Designing a minibinder for a Mycena glycan binding protein

The target was the glycan binding protein Y3-like domain-containing protein from Mycena, or possibly one domain of it.

Target sequence: MLSTSLLRLGALAVLIAPTFGQSVTCISSGVTGDCSAFTTTFCSSSISVLWAQIAIGNSISACFATGVENLKCDLTAINTRDNGDTSPPSIPNCESLLSTVAAECPMGGSGVVAGEYTFTADPNSGVCHGPLGD

Starting binder: GKLSKKEVEELRENQGNLEKLGGIIAIVDPEKKIKIEIFQWRSLKTGEKFIIIVVKDENGEVLEVYKLDGLSLEPAAEVVKEVLEQ

Predicted structure:
Amino acid sequence: MLSTSLLRLGALAVLIAPTFGQSVTCISSGVTGDCSAFTTTFCSSSISVLWAQIAIGNSISACFATGVENLKCDLTAINTRDNGDTSPPSIPNCESLLSTVAAECPMGGSGVVAGEYTFTADPNSGVCHGPLGD
Amino acid sequence: GKLSKKEVEELRENQGNLEKLGGIIAIVDPEKKIKIEIFQWRSLKTGEKFIIIVVKDENGEVLEVYKLDGLSLEPAAEVVKEVLEQ
Repeated sequence: MLSTSLLRLGALAVLIAPTFGQSVTCISSGVTGDCSAFTTTFCSSSISVLWAQIAIGNSISACFATGVENLKCDLTAINTRDNGDTSPPSIPNCESLLSTVAAECPMGGSGVVAGEYTFTADPNSGVCHGPLGD
Repeated sequence: GKLSKKEVEELRENQGNLEKLGGIIAIVDPEKKIKIEIFQWRSLKTGEKFIIIVVKDENGEVLEVYKLDGLSLEPAAEVVKEVLEQ
């Protein structure tokens, strides 16, 4: 009965699909490690409050101890926008790109949607540094 | 609040009595040539939980240190904002 003019179900998806400009680049040498456990914490719980402080050229990073001796994970968000926009990065892009990097890049890598923030995940030797170095 | 030089020295001497509670968050501003590191800690002596914020120059030298009660990042974000606006 209700008209064909509203075959729109009111469930019109307001989903913003990932852009086609997405790319992932793996590092081809270095330390092998699994940083997948830290991607959600980095993107949504550890840094979301602090993202308003990212400006052009700024980065935010986090170091996570893996529980494996001499192995840490370094994750970053880098404002690589080419239009001067200092607003926060997309959390969905952060999650998607870092999940892909962790799954596909055993020695780490980076992911970017063209013209947006770049996200990196990198397993490295060493420990996460103490506050005053000594 | 911001620690005095004496309080920074006391923290340095006692950091072996602190337990790291999570990852270390770093914010880099290349134009201002500073790095801001945020640490969430627990005192092994007292059980007190707190945040330490360290502002460093590009050579890694400590410029300022802040201590905030508790582990909430909202007050830490306010300190970071003020440091980046200097």

All structures and binding outcomes here were computed predictions, and none was measured in an assay.

1. The first edit, K to I at position 81, was predicted to make binding weaker. In the binder's second helix, K81 had only grazed the target's Q53. Isoleucine rested against the target's A52, but binder I24 lost its packing on target H129, and binder I25 came away from target S46 and L50. The local gain apparently did not cover those losses, and the starting design remained the incumbent.

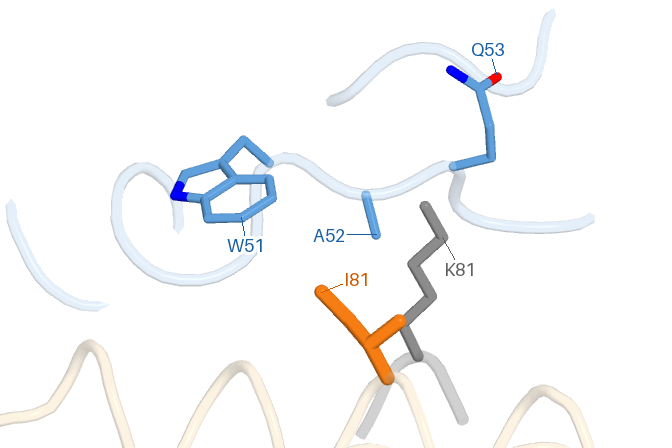
K to I at position 81 near the target's W51, A52 and Q53, with the old side chain in gray, the new one in orange and target residues in blue. Throughout, dashed lines are the polar contacts of just the one model drawn; only those that persist from model to model count as bonds in the text.

2. With E to I at position 37, the modelled grip on the target loosened. This third-strand residue went from brushing the target's H129 to brushing G133. Binder L18 gained packing on target P131, and binder K56 hydrogen bonded to the backbone of L132 and G133. However, the binder's R12 and Q15 lost their hydrogen bonds to L132, and L11 lost its packing there, which may have mattered more.

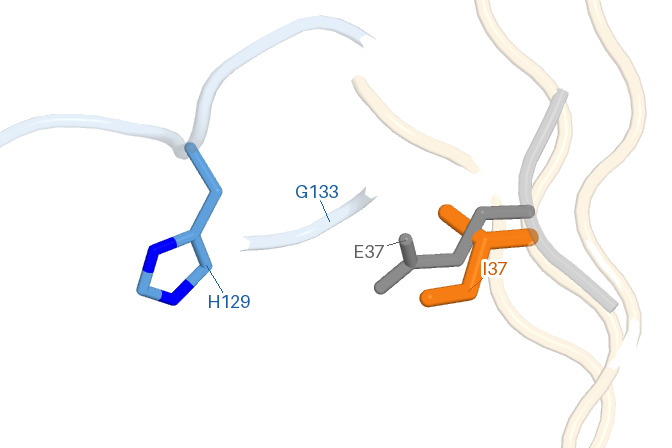
E to I at position 37, shown with the target's H129 and G133.

3. With A to H at position 26, recognition of the target was expected to deteriorate. A26, in the binder's second strand, had paired backbone to backbone with the target's S61. The variant could not be placed with confidence, so the cause was uncertain, but a bulky ring may not fit where the two strands draw together.

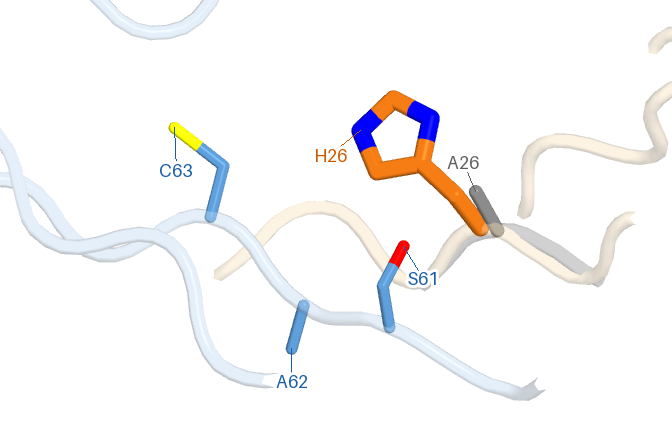
A to H at position 26, beside the target's S61, A62 and C63.

4. On this prediction, I to M at position 52 would have weakened binding. In the fourth strand, I52 had lain at the edge of the target's P131, whereas methionine packed on L132. Binder K56 gained a hydrogen bond to the P131 backbone, while binder V54 stopped packing on that proline. The longer, more flexible side chain may have unsettled the fit around this target loop.

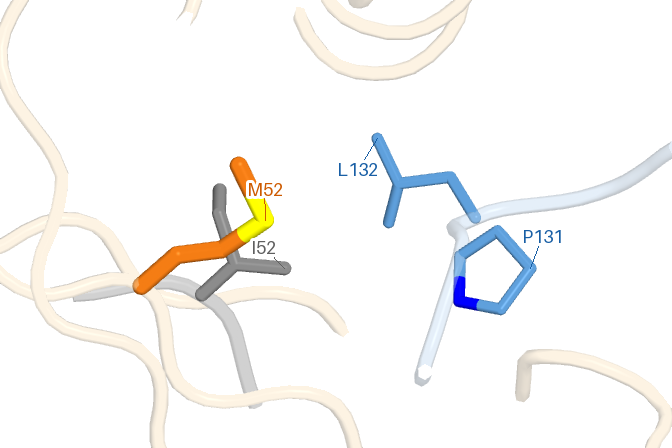
A close view of I to M at position 52 with the target's P131 and L132.

5. The predicted grip loosened sharply with A to P at position 76. A76 sat in the second helix, only just reaching the target's L50, and the variant had no reliable bound structure. Proline lacks the amide hydrogen that helical hydrogen bonding needs, so a distorted helix was a plausible cause.

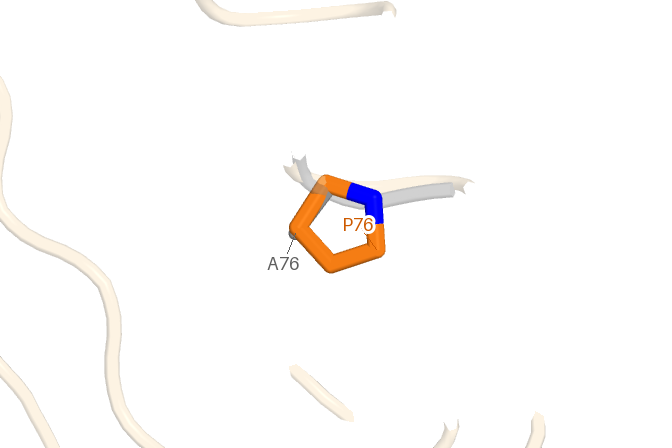
A to P at position 76, laid onto the earlier design's pose, with no target residue close enough to draw.

6. After K to E at position 81, computed recognition deteriorated greatly. Lysine's faint contact with the target's Q53 gave way to a complex that could not be modelled confidently. With isoleucine also faring worse, this suggested a preference for positive charge here, although the contacts showed no charged partner to explain it.

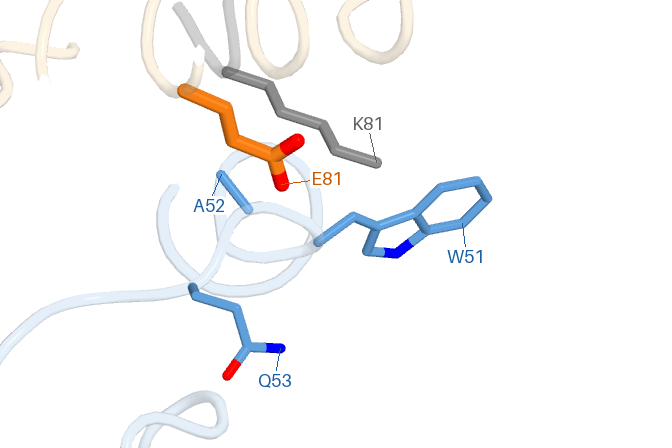
K to E at position 81, alongside the target's W51, A52 and Q53.

7. Changing E to D at position 37 made predicted binding much weaker. E37 had just reached the target's H129, and no dependable pose emerged for the variant. Aspartate keeps the charge but is a carbon shorter and less suited to strands. Since isoleucine had also lost ground, the position seemed to need glutamate's reach as well as its polarity.

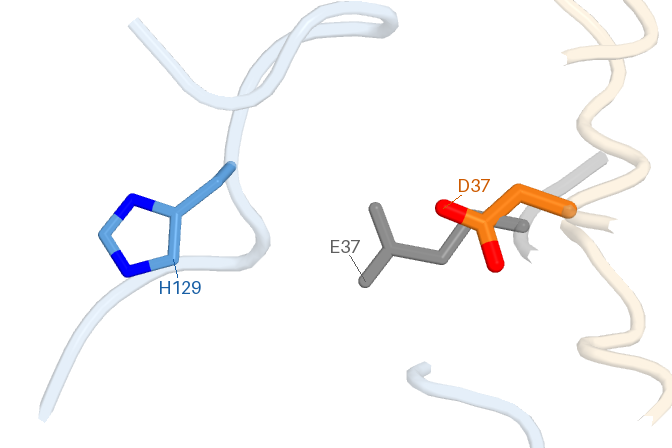
E to D at position 37, next to the target's H129.

8. With I to W at position 25, the modelled grip neither tightened nor loosened. In the second strand, I25 had packed on the target's S46, L50 and I60. Tryptophan spread across S45, L50, I60, A62 and F64 and hydrogen bonded to S46. Binder I27 also picked up target I56, while binder I24 lost H129. There seemed to be room for a large ring, but the broader contact brought no clear benefit, and the incumbent stayed.

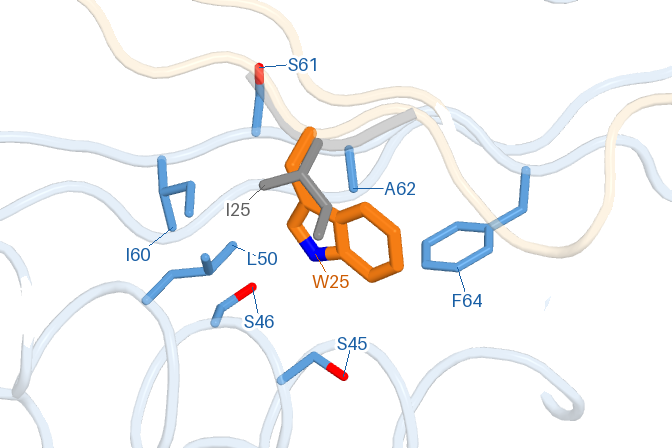
I to W at position 25 among the target's S45, S46, L50, I60, A62 and F64.

9. With A to Q at position 76, recognition was predicted to deteriorate. Alanine had made only passing contact with the target's L50, and the glutamine variant's placement was uncertain. Glutamine is comfortable in helices, so helix breaking could hardly explain both edits at this site. A small, helix-friendly residue may simply have fitted best.

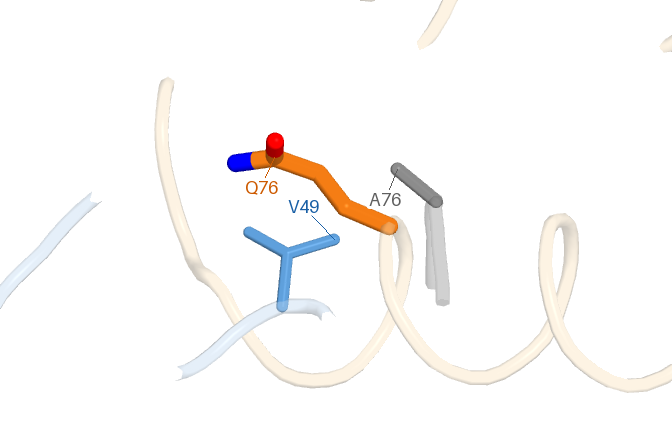
A to Q at position 76, with the target's V49 nearby.

10. Changing A to P at position 77 was expected to make binding weaker. A77 had packed directly on the target's L50 from the second helix, and the variant yielded no trustworthy pose. As at the neighboring position, proline probably disturbed the helix, here at a point where it met the target.

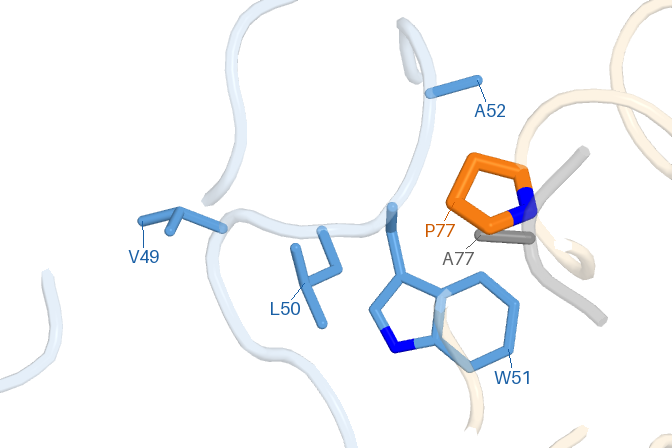
A to P at position 77, shown with the target's V49, L50, W51 and A52.

11. The computed grip tightened greatly with G to P at position 23. G23, in the loop just before the second strand, had skimmed the target's C63 and F64. Proline packed on F64, though binder I25 gave up its contact with target S46. Proline rings sit well against aromatic side chains, and replacing a flexible glycine may also have steadied the strand for pairing. This candidate became the incumbent.

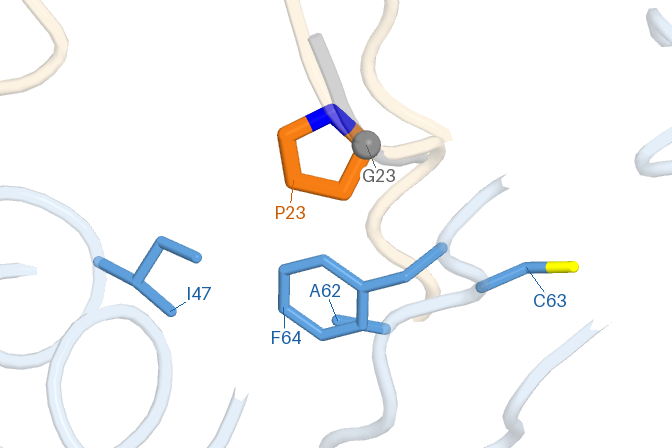
G to P at position 23, beside the target's A62, C63 and F64.

12. With P to K at position 30, predicted recognition improved. In the loop after the second strand, P30 had packed on the target's G57 and N58. Lysine kept the G57 contact and used its backbone to hydrogen bond to N58. Removing proline frees an amide hydrogen and relaxes the backbone, so the gain may have owed little to lysine's charge. The edit was carried forward with P23.

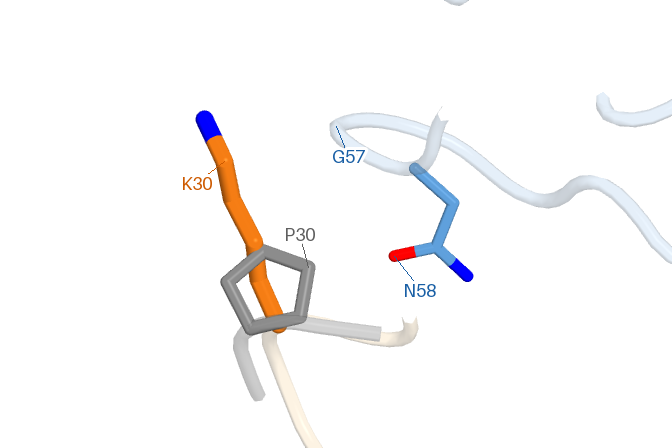
P to K at position 30, near the target's G57 and N58.

13. On this prediction, W to L at position 41 made binding stronger. This third-strand tryptophan had packed on the target's P131 in the starting design, but had no consistent contact in the incumbent. Leucine touched P131 only lightly, and the larger changes were elsewhere. Binder E37 hydrogen bonded to target H129, binder F39 packed on H129, and binder L73 packed on target V49. Meanwhile, binder R12 lost its hydrogen bond to L132 and binder K56 left P131. Shedding bulk may have let the neighbors settle better, and this candidate became the incumbent.

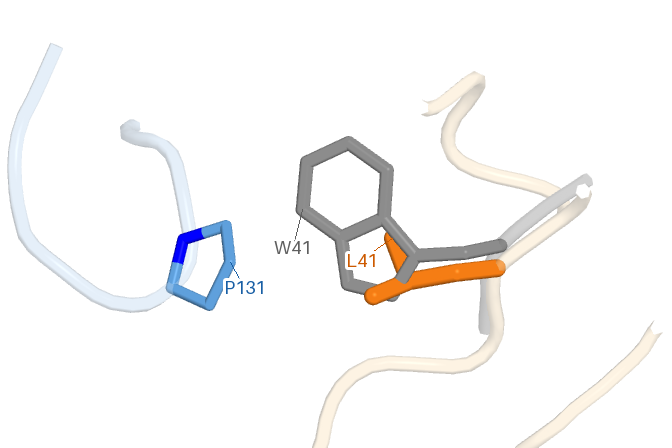
W to L at position 41, with the target's P131.

14. The predicted grip was essentially unchanged by E to K at position 74. In the incumbent, this second-helix glutamate had no lasting hold on the target. Lysine grazed the target's Q53, and binder R12 regained its hydrogen bond to the L132 backbone. Charge seemed to matter little at this site, and the edit was not kept.

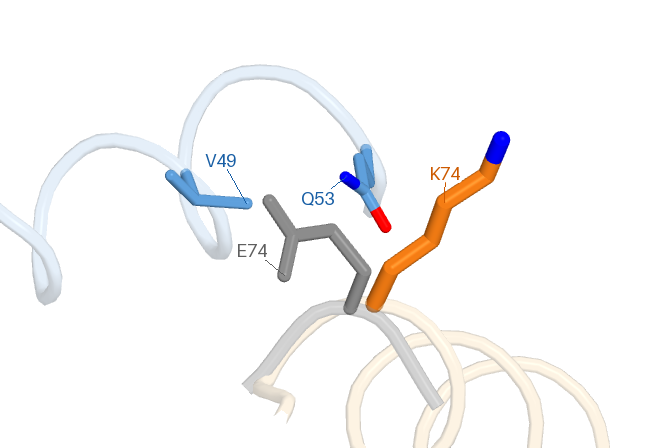
E to K at position 74, near the target's V49 and Q53.

15. With K to R at position 81, recognition was expected to continue unaltered. K81 had no stable target contact by this stage, whereas arginine hydrogen bonded to the backbone of the target's Q53. Binder I27 gained packing on target I54, but binder K30 lost its bond to N58. The tie fitted a preference for a long, positive side chain, and lysine stayed.

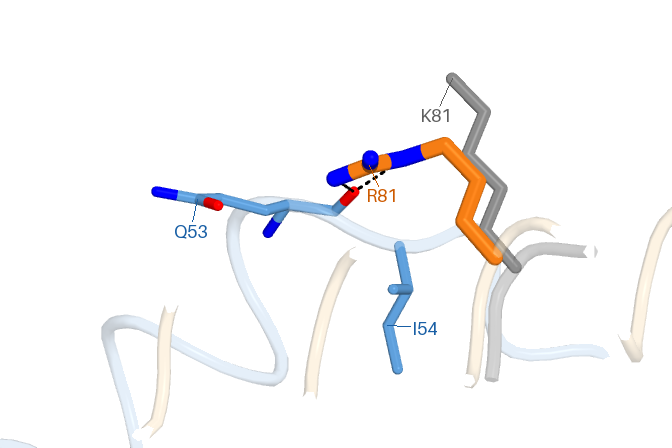
K to R at position 81, alongside the target's Q53 and I54.

16. Changing I to L at position 27 made no clear difference to modelled binding. From the second strand, I27 had packed on the target's I60, and leucine reached both I60 and W51. Binder R12 recovered its hydrogen bond to L132 and binder K20 packed on target C128, while binder I25 lost I60. Either hydrophobic shape seemed to serve, and the incumbent stood.

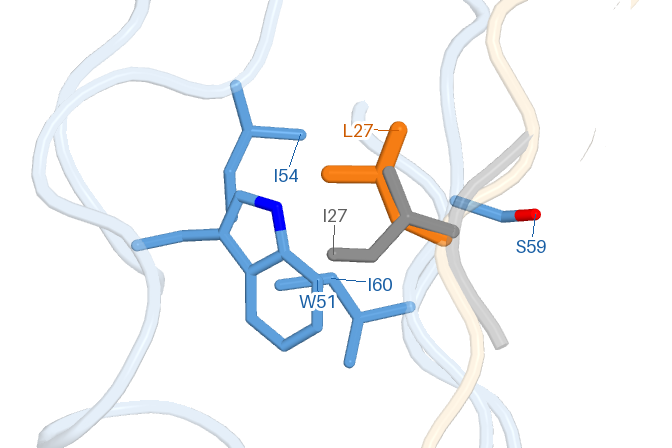
I to L at position 27 among the target's W51, I54, S59 and I60.

17. With I to V at position 25, the computed grip was neither tighter nor looser. The incumbent's I25 had packed on the target's I60, and valine packed on both I60 and L50. Together with the earlier tryptophan, this suggested that the site accepted hydrophobic side chains of very different sizes. Isoleucine was retained.

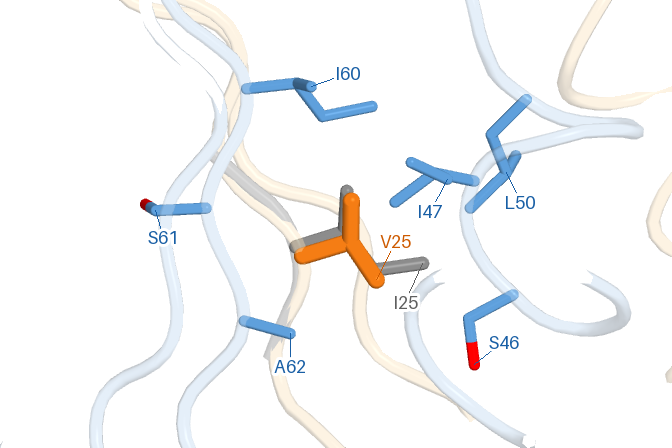
I to V at position 25, with target residues including L50, I60 and A62.

18. After L to V at position 84, predicted recognition stayed about the same. L84, late in the second helix, had made no regular contact with the target, and valine merely brushed the target's A55. The position probably lay too far out to contribute much, and the edit was set aside.

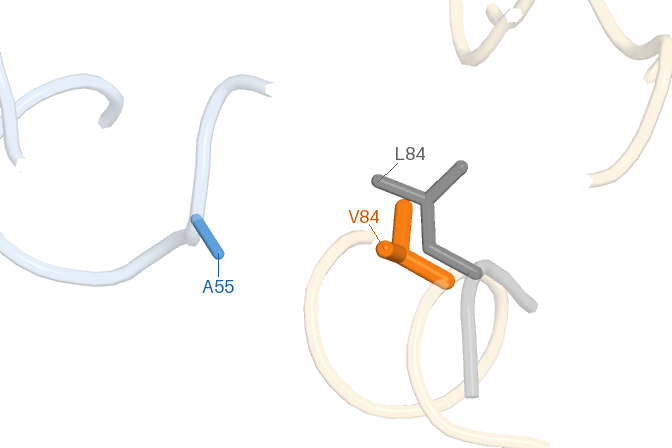
L to V at position 84, near the target's A55.

19. On this prediction, K to V at position 30 would have left binding much as it was. Valine kept lysine's backbone hydrogen bond to the target's N58 and packed on G57. That such different side chains did equally well supported the idea that the earlier gain came from removing proline. The incumbent kept its lysine.

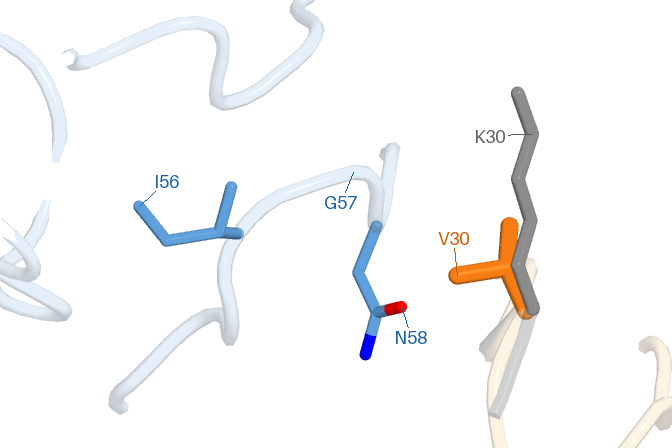
K to V at position 30, beside the target's I56, G57 and N58.

The best design overall was candidate 13, which carried G to P at position 23, P to K at position 30 and W to L at position 41. It was predicted to bind far better than the starting design, and its interface was modelled with confidence.

Final binder: GKLSKKEVEELRENQGNLEKLGPIIAIVDKEKKIKIEIFQLRSLKTGEKFIIIVVKDENGEVLEVYKLDGLSLEPAAEVVKEVLEQ

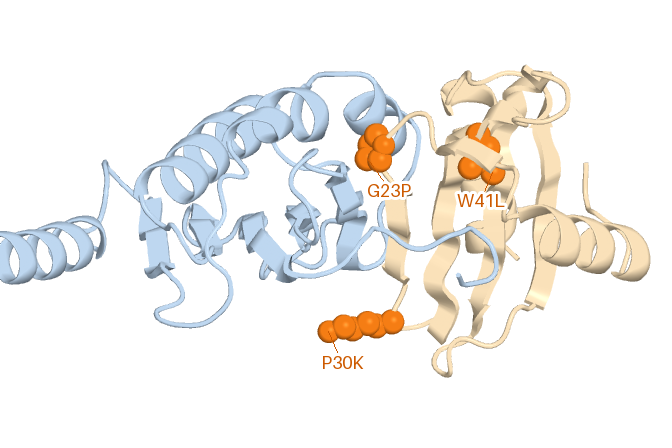
The whole final complex, with the target in pale blue, the binder in pale orange and the side chains that differ from the start as orange spheres.

The predictions favored a binder built around a paired strand, with the backbones of its I24, A26 and V28 hydrogen bonded to the target's C63, S61 and S59. Along that strand, alanine did better than histidine at position 26, while positions 25 and 27 covered the target's I60 with a choice of hydrophobic side chains. The flanking loops had opposite preferences: proline at position 23, against the target's F64, and a residue other than proline at position 30, where the backbone could bond to the target's N58.

The target's loop from C128 to L132 was the other main anchor. The binder's I24, F39 and V54 gave it hydrophobic cover, and L11, R12 and Q15 gathered around L132. Long polar side chains supplied hydrogen bonds, with Q15 reaching the L132 backbone, K20 the C128 backbone and E37 reaching H129. Nearby in the binder, leucine was preferred to tryptophan at position 41, and isoleucine to methionine at position 52.

In the binder's second helix, L73 packed on the target's V49, and the predictions favored alanine at positions 76 and 77 and lysine or arginine at 81. They argued against proline at 76 or 77, glutamine at 76, isoleucine or glutamate at 81, and a shorter or nonpolar replacement for E37.